Side-chain changes in a nanobody directed at a Gordonia DUF3263 protein

A binder for this site must cover exposed aliphatic and aromatic side chains while accommodating the charged and polar groups around them. The site is a mostly helical surface of a DUF3263 domain-containing protein from Gordonia, and the binder is a nanobody of 117 residues. All structures and effects described here are computed rather than measured.

Target sequence: MDASETRPPGEADAPGAHLSDDDRAIIDLSKRHYRTADAHAEAVRTELGLSVVDYFRELNRLVDDPEALAYSPIVVKRLRRNKLR

Starting binder: EVQLVESGGGLVQPGGSLRLSCAASGGTISNFIIGWFRQAPGKEREFVAAIDGSSGSTAYADSVKGRFTISADNSKNTAYLQMNSLKPEDTAVYYCAKVNGFIIDDWGQGTLVTVSS

In silico complex, binder last:
């Protein structure tokens, strides 16, 4: 089944509709609670298949992305605060 | 507490090169991620590059890939950002930062890079 259909012009898409599945997975993993930084890094490697620096790069890209903000406002606002402070 | 001191900024013509240094004290860079960020006037800070001090893995913003290289010298406890083929758009204050749990713990004071004719 084709899950993608073009929305009519002039209609707003659902929040975060233009994020890739990988982008959503990155945001979702970032919002989990981790007991240690090492536990977070291991989840990144095993669940996303990313190096920790690639994950960090992607988080920083997503923090400035309006689609990521629409998808998860609380998480993205928290990341923006930590990045800029 | 880790302290970071940036140096190496200056005025350079388009197409030129600079090497920035991020000297760390109060901690060993092989134990954490060092990131470089930059902030142009009137803009928010943006990610430039990061290196994992333990593995040597690196990542770059798309706008600098192929032109900038991040590296670390563990014996000097210093990270470097080699910037080649500089453009006016690269003009900014450059900051290095220590990353802990993917949160910025410590910032340097910044070093100004101006790319202008």

Numbering is sequential along each chain and follows no antibody scheme. At the start, binder residues F37 and F47 in the framework and V99, F102 and I104 in CDR3 gather around target F56. Binder I33, D52 and A59 between them cover target V52 and V53. Each round alters the running best, which is initially the starting binder.

Round 1. Carrying A50L and F102L, the binder is predicted to attach far less firmly. Beforehand, A50 in CDR2 only grazes target V53 and F56, while F102 lies against target H40, A41, V52, Y55 and F56. The variant cannot be placed reliably on the target, so neither change can be singled out, and both are dropped.

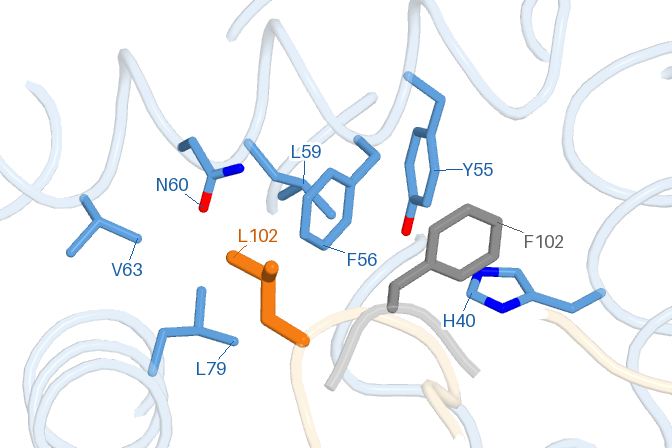
F102L, with the old side chain in gray, the new in orange, and target residues including H40, Y55 and F56 in blue. Only one of the repeated predictions is pictured each time, with dashes for its possible hydrogen bonds; the text goes by what most predictions agree on, which may be fewer bonds.

Round 2. With G101P, predicted affinity increases. The glycine in CDR3 makes only marginal contact with target A37 and H40, whereas proline rests against target V52. Its ring offers a compact nonpolar surface and restricts the backbone, and either property may help. G101P is carried forward.

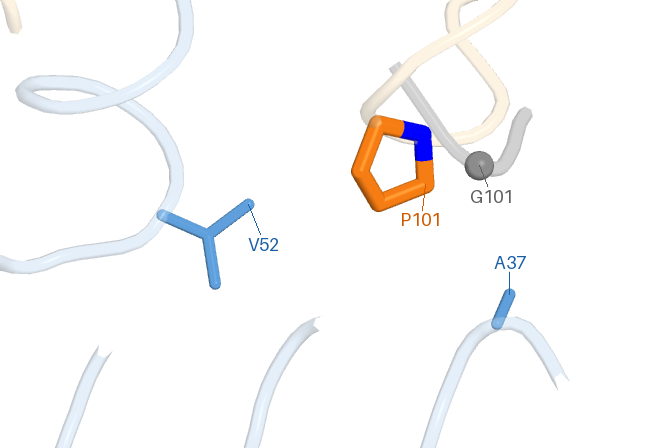
G101P beside target A37 and V52.

Round 3. F102G makes predicted binding weaker. In the running best the phenyl ring leans on target H40, while glycine merely skims H40 and N82. Binder N100 gains contact with target A37, and P101 gains a backbone hydrogen bond to H40, but in this version of the loop these apparently do not compensate. The change is not kept.

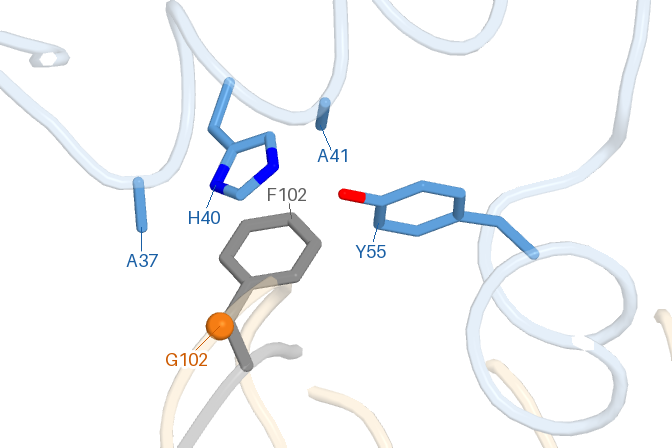
F102G with target A37, H40, A41 and Y55.

Round 4. T58N yields what is predicted to be a poorer binder than the running best. At this CDR2 position, threonine and asparagine both sit at the fringe of target V53 and D54, so the contacts do not explain the loss. T58 stays.

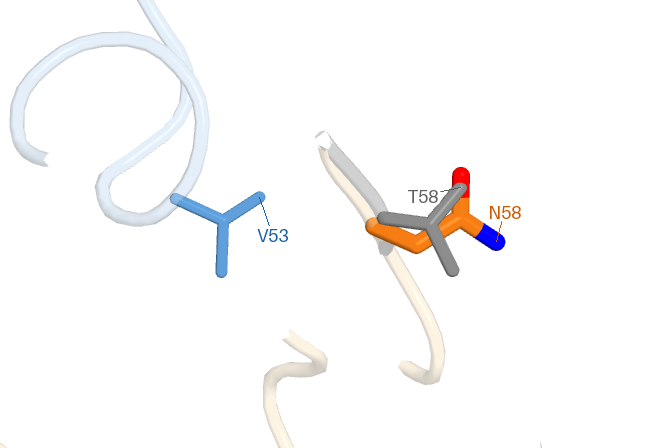
T58N near target V53.

Round 5. The modelled interface with V99A and F102L is about as favorable as that of the running best. Alanine retains valine's contact with target F56, and leucine keeps target H40 while adding S30, Y55 and L59. Binder F37 also gains target N60, and binder A50 shifts from target V53 to F56. The changes may each be neutral or may offset one another, and neither is adopted.

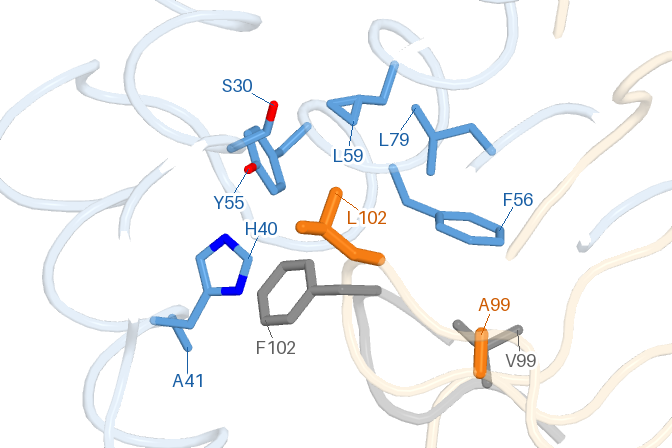
V99A and F102L with target S30, H40, Y55, F56 and L59.

Round 6. If V99P is applied, binding is expected to fall sharply. Valine lies against target F56, and the proline variant has no dependable bound arrangement. Since alanine is tolerated in the pair from round 5, the likely problem is proline's constrained backbone and missing amide hydrogen at the base of CDR3. V99 is retained.

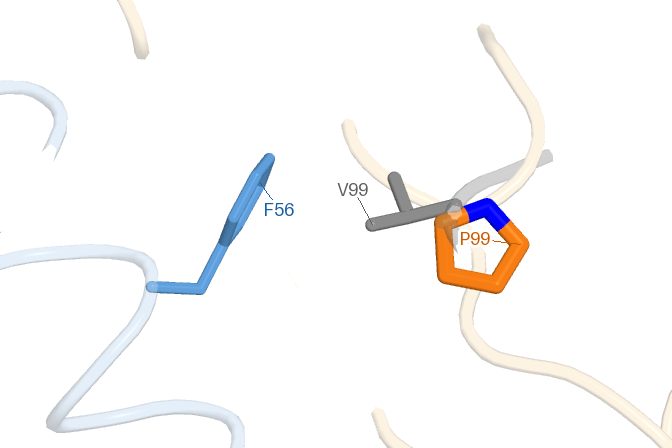
V99P laid onto the earlier design's pose, beside target F56.

Round 7. Carrying F102T and I104W, the binder is predicted to hold the target much less firmly. Threonine preserves the contact with target H40. Isoleucine touches target K83, and tryptophan extends this to F56, N60, L79 and N82, but binder P101 loses target V52. The bulky indole may displace the loop, although its effect cannot be separated from that of F102T. Both are discarded.

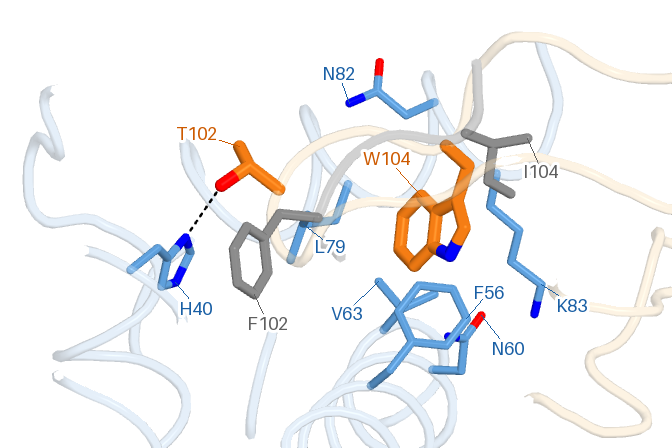
F102T and I104W with target H40, F56, N60, L79, N82 and K83.

Round 8. With S57T and P101I, computed affinity decreases. In CDR2, serine brushes target V53, and threonine brushes both S51 and V53. Isoleucine at 101 keeps proline's contact with target V52 and spreads onto A37, H40, A41 and Y55. The broader coverage brings no net benefit, and the pair is set aside.

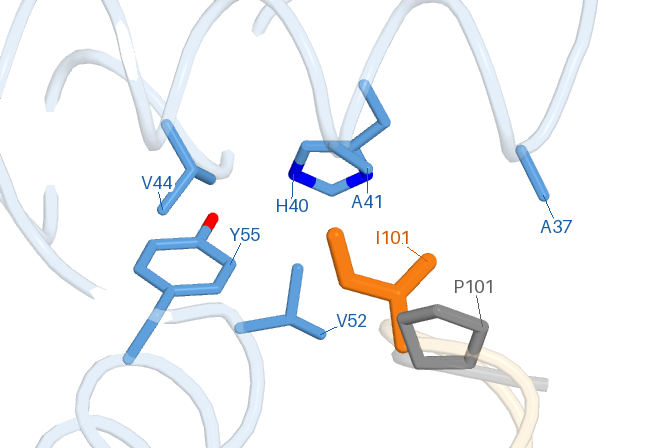
P101I, made together with S57T, among target A37, H40, A41, V52 and Y55.

Round 9. P101I alone makes modelled binding weaker. Isoleucine reaches target H40 and Y55 as well as the V52 that proline touches, so a shortage of contact is an unlikely cause. Proline outperforms both the smaller glycine and the larger isoleucine, which suggests that its value lies in shaping the loop. P101 remains.

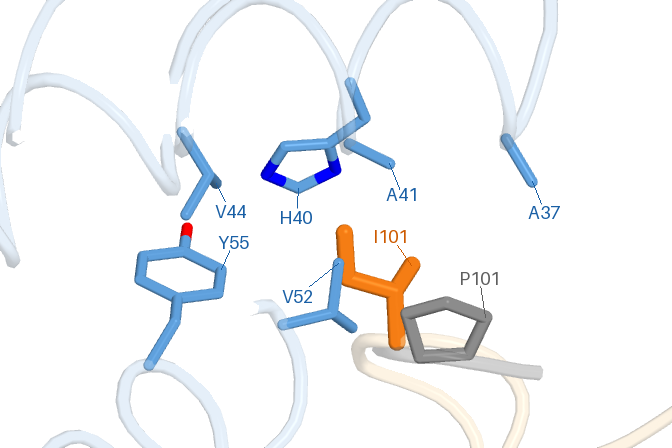
P101I with target H40, V52, Y55 and their neighbors.

Round 10. I33V and A50F give a predicted binder far poorer than the running best. Before the changes, I33 in CDR1 covers target V52 and V53, and A50 meets V53. Afterwards no trustworthy complex emerges, and neither change is kept. As in round 1, a larger residue at 50 may crowd the interface, but both rounds include a second change.

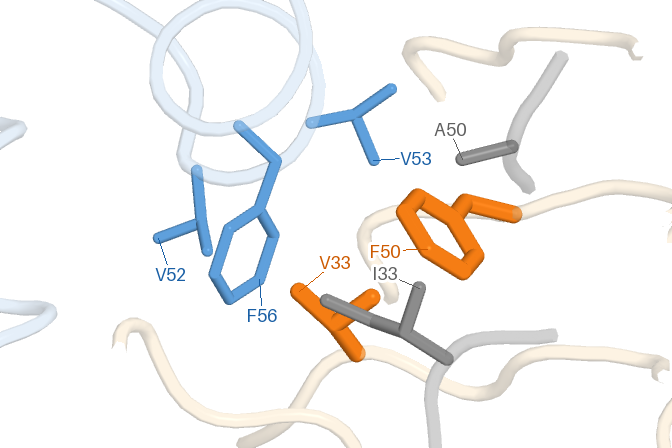
I33V and A50F with target V52, V53 and F56.

Round 11. The modelled interface with T58R is roughly equal to that of the running best. Arginine, like threonine, scarcely reaches target V53 and D54, and no salt bridge to the aspartate appears. These contacts do not reveal why arginine is tolerated when asparagine is not. The running best stands.

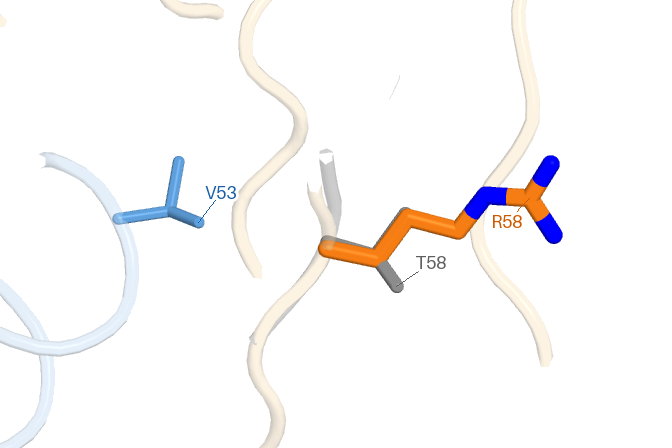
T58R near target V53.

Round 12. If I104Y is introduced, predicted binding goes down. Isoleucine's contact with target K83 gives way to a tyrosine contact with N82. Together with round 7, this suggests that a large aromatic group fits this part of CDR3 less well than a branched aliphatic one. I104 is kept.

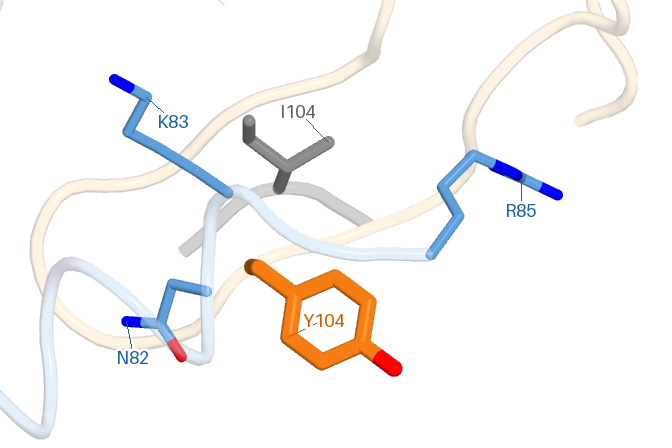
I104Y with target N82, K83 and R85.

Round 13. Carrying A59V, the binder is expected to attach far less firmly. The alanine methyl group in CDR2 nestles against target V53 and R57, and the valine variant finds no convincing placement. The space probably cannot accept a branched side chain, and the change is dropped.

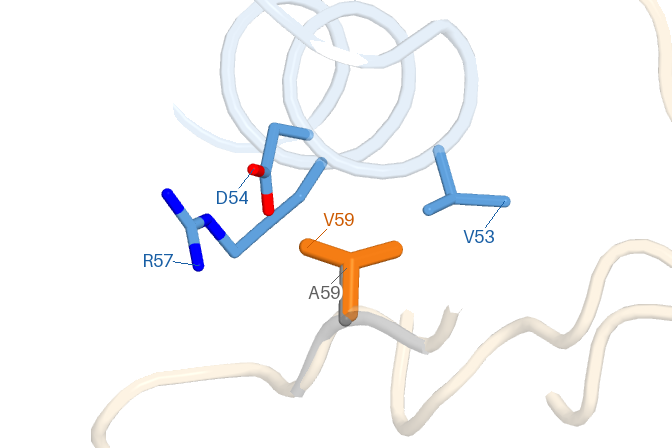
A59V laid onto the earlier design's pose, with target V53, D54 and R57.

Round 14. With D52M, predicted affinity drops steeply. This CDR2 aspartate has only slight contact with target V53 in the running best, yet methionine leaves the binding arrangement uncertain. So small a contact does not explain the loss, though a short polar side chain may help to support the loop. D52 stays.

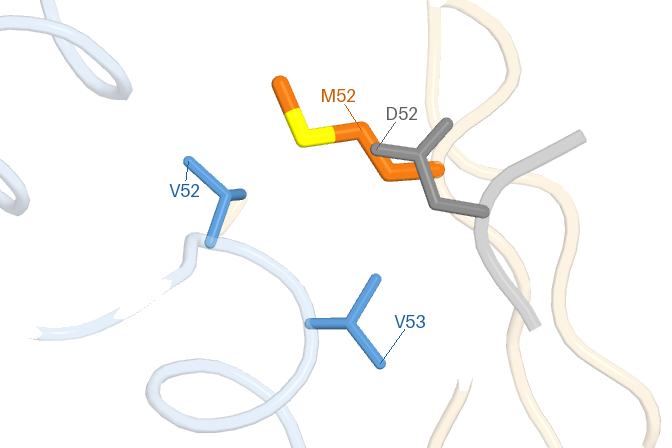
D52M beside target V52 and V53.

Round 15. A59I makes computed binding much weaker. Alanine's fit against target V53 and R57 is again replaced by a complex that cannot be modelled with confidence. Two separate branched replacements now agree, strengthening the inference that room is scarce here. A59 is retained.

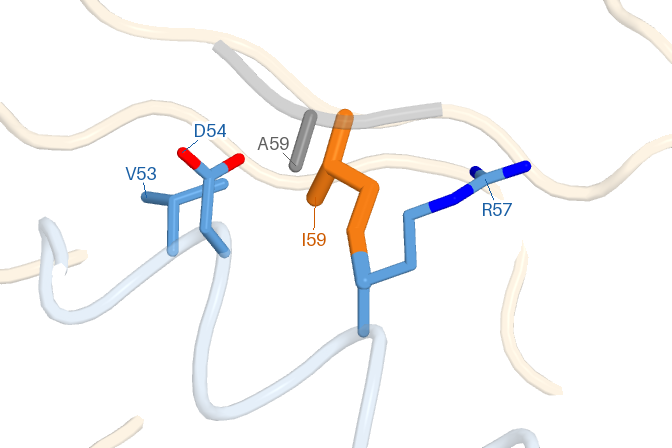
A59I with target V53, D54 and R57.

Round 16. I103G yields what is predicted to be a better binder than the running best. Isoleucine hardly meets target N82, and glycine only skirts F56, N82 and L84. The neighboring binder residue F102, however, gains contacts with target Y34, T36 and A37. Removing a little-used side chain may free CDR3 to settle differently. I103G is carried forward.

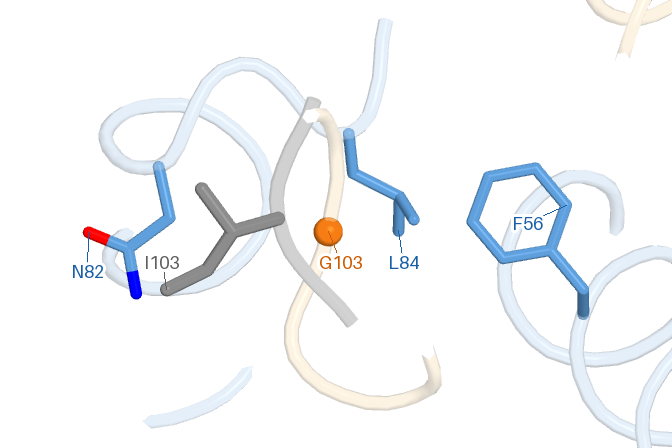
I103G with target F56, N82 and L84.

Round 17. The modelled interface with S57D and F102G is better than that of the running best. Where serine grazes target V53, aspartate sits against target S51. Glycine gives up the ring's contacts with target Y34, T36 and A37 and keeps only a faint one with H40. A close approach of like charges, between binder E44 and target D64, also disappears. F102G alone is unfavorable in round 3, so the gain may reflect S57D, the glycine now at 103, or both. The pair is kept.

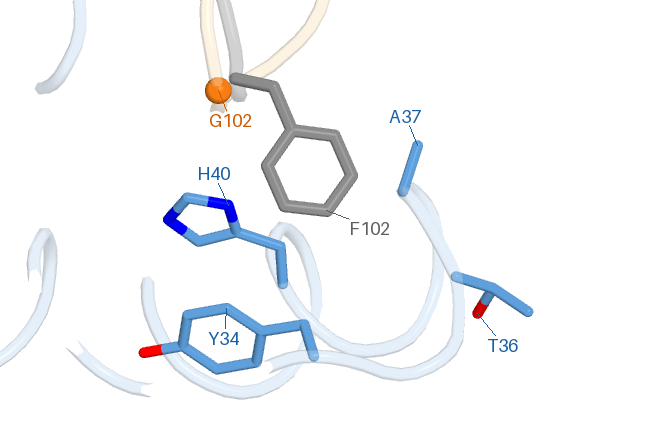
F102G with target Y34, T36, A37 and H40.

The best design overall is that of round 17, which carries S57D, G101P, F102G and I103G. It is predicted to bind far better than the starting binder, and its interface is modelled with confidence.

Final binder: EVQLVESGGGLVQPGGSLRLSCAASGGTISNFIIGWFRQAPGKEREFVAAIDGSSGDTAYADSVKGRFTISADNSKNTAYLQMNSLKPEDTAVYYCAKVNPGGIDDWGQGTLVTVSS

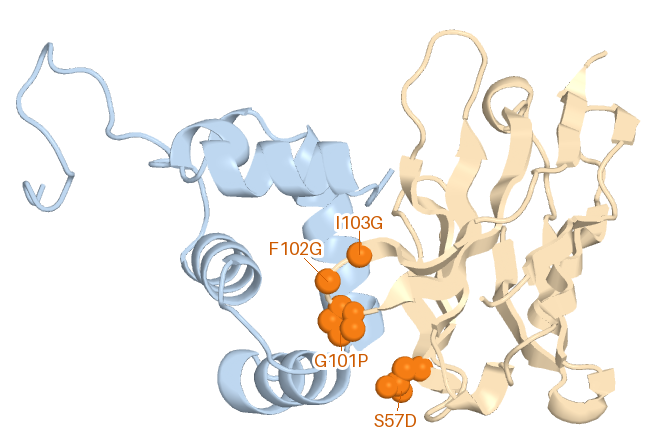
The final complex, with the target in pale blue, the binder in pale orange, and side chains that differ from the start as orange spheres.

The predictions favor a binder that covers target V52, V53 and F56 with closely fitted nonpolar side chains. Binder F37, F47, V99 and I104 surround F56, while I33, A50 and A59 cover the two valines between them. Binder P101 lies against target H40, A41, V52 and Y55, and is preferred to glycine or isoleucine. Glycine is favored at binder position 103, whereas glycine at 102 and aspartate at 57 are supported only as a pair on that background. At the rim, binder D57 meets target S51, N100 meets target A37, and target R85 rests against binder W107 and forms a salt bridge with binder E44.

On the binder, the predictions argue against branched residues at 59, proline at 99, methionine at 52, asparagine at 58 and large aromatics at 104. Bulk at 50 is also suspect, although the evidence comes only from paired changes. Overall they favor small side chains against target V53 and a CDR3 shaped by proline and glycine over larger residues that simply touch more of the target.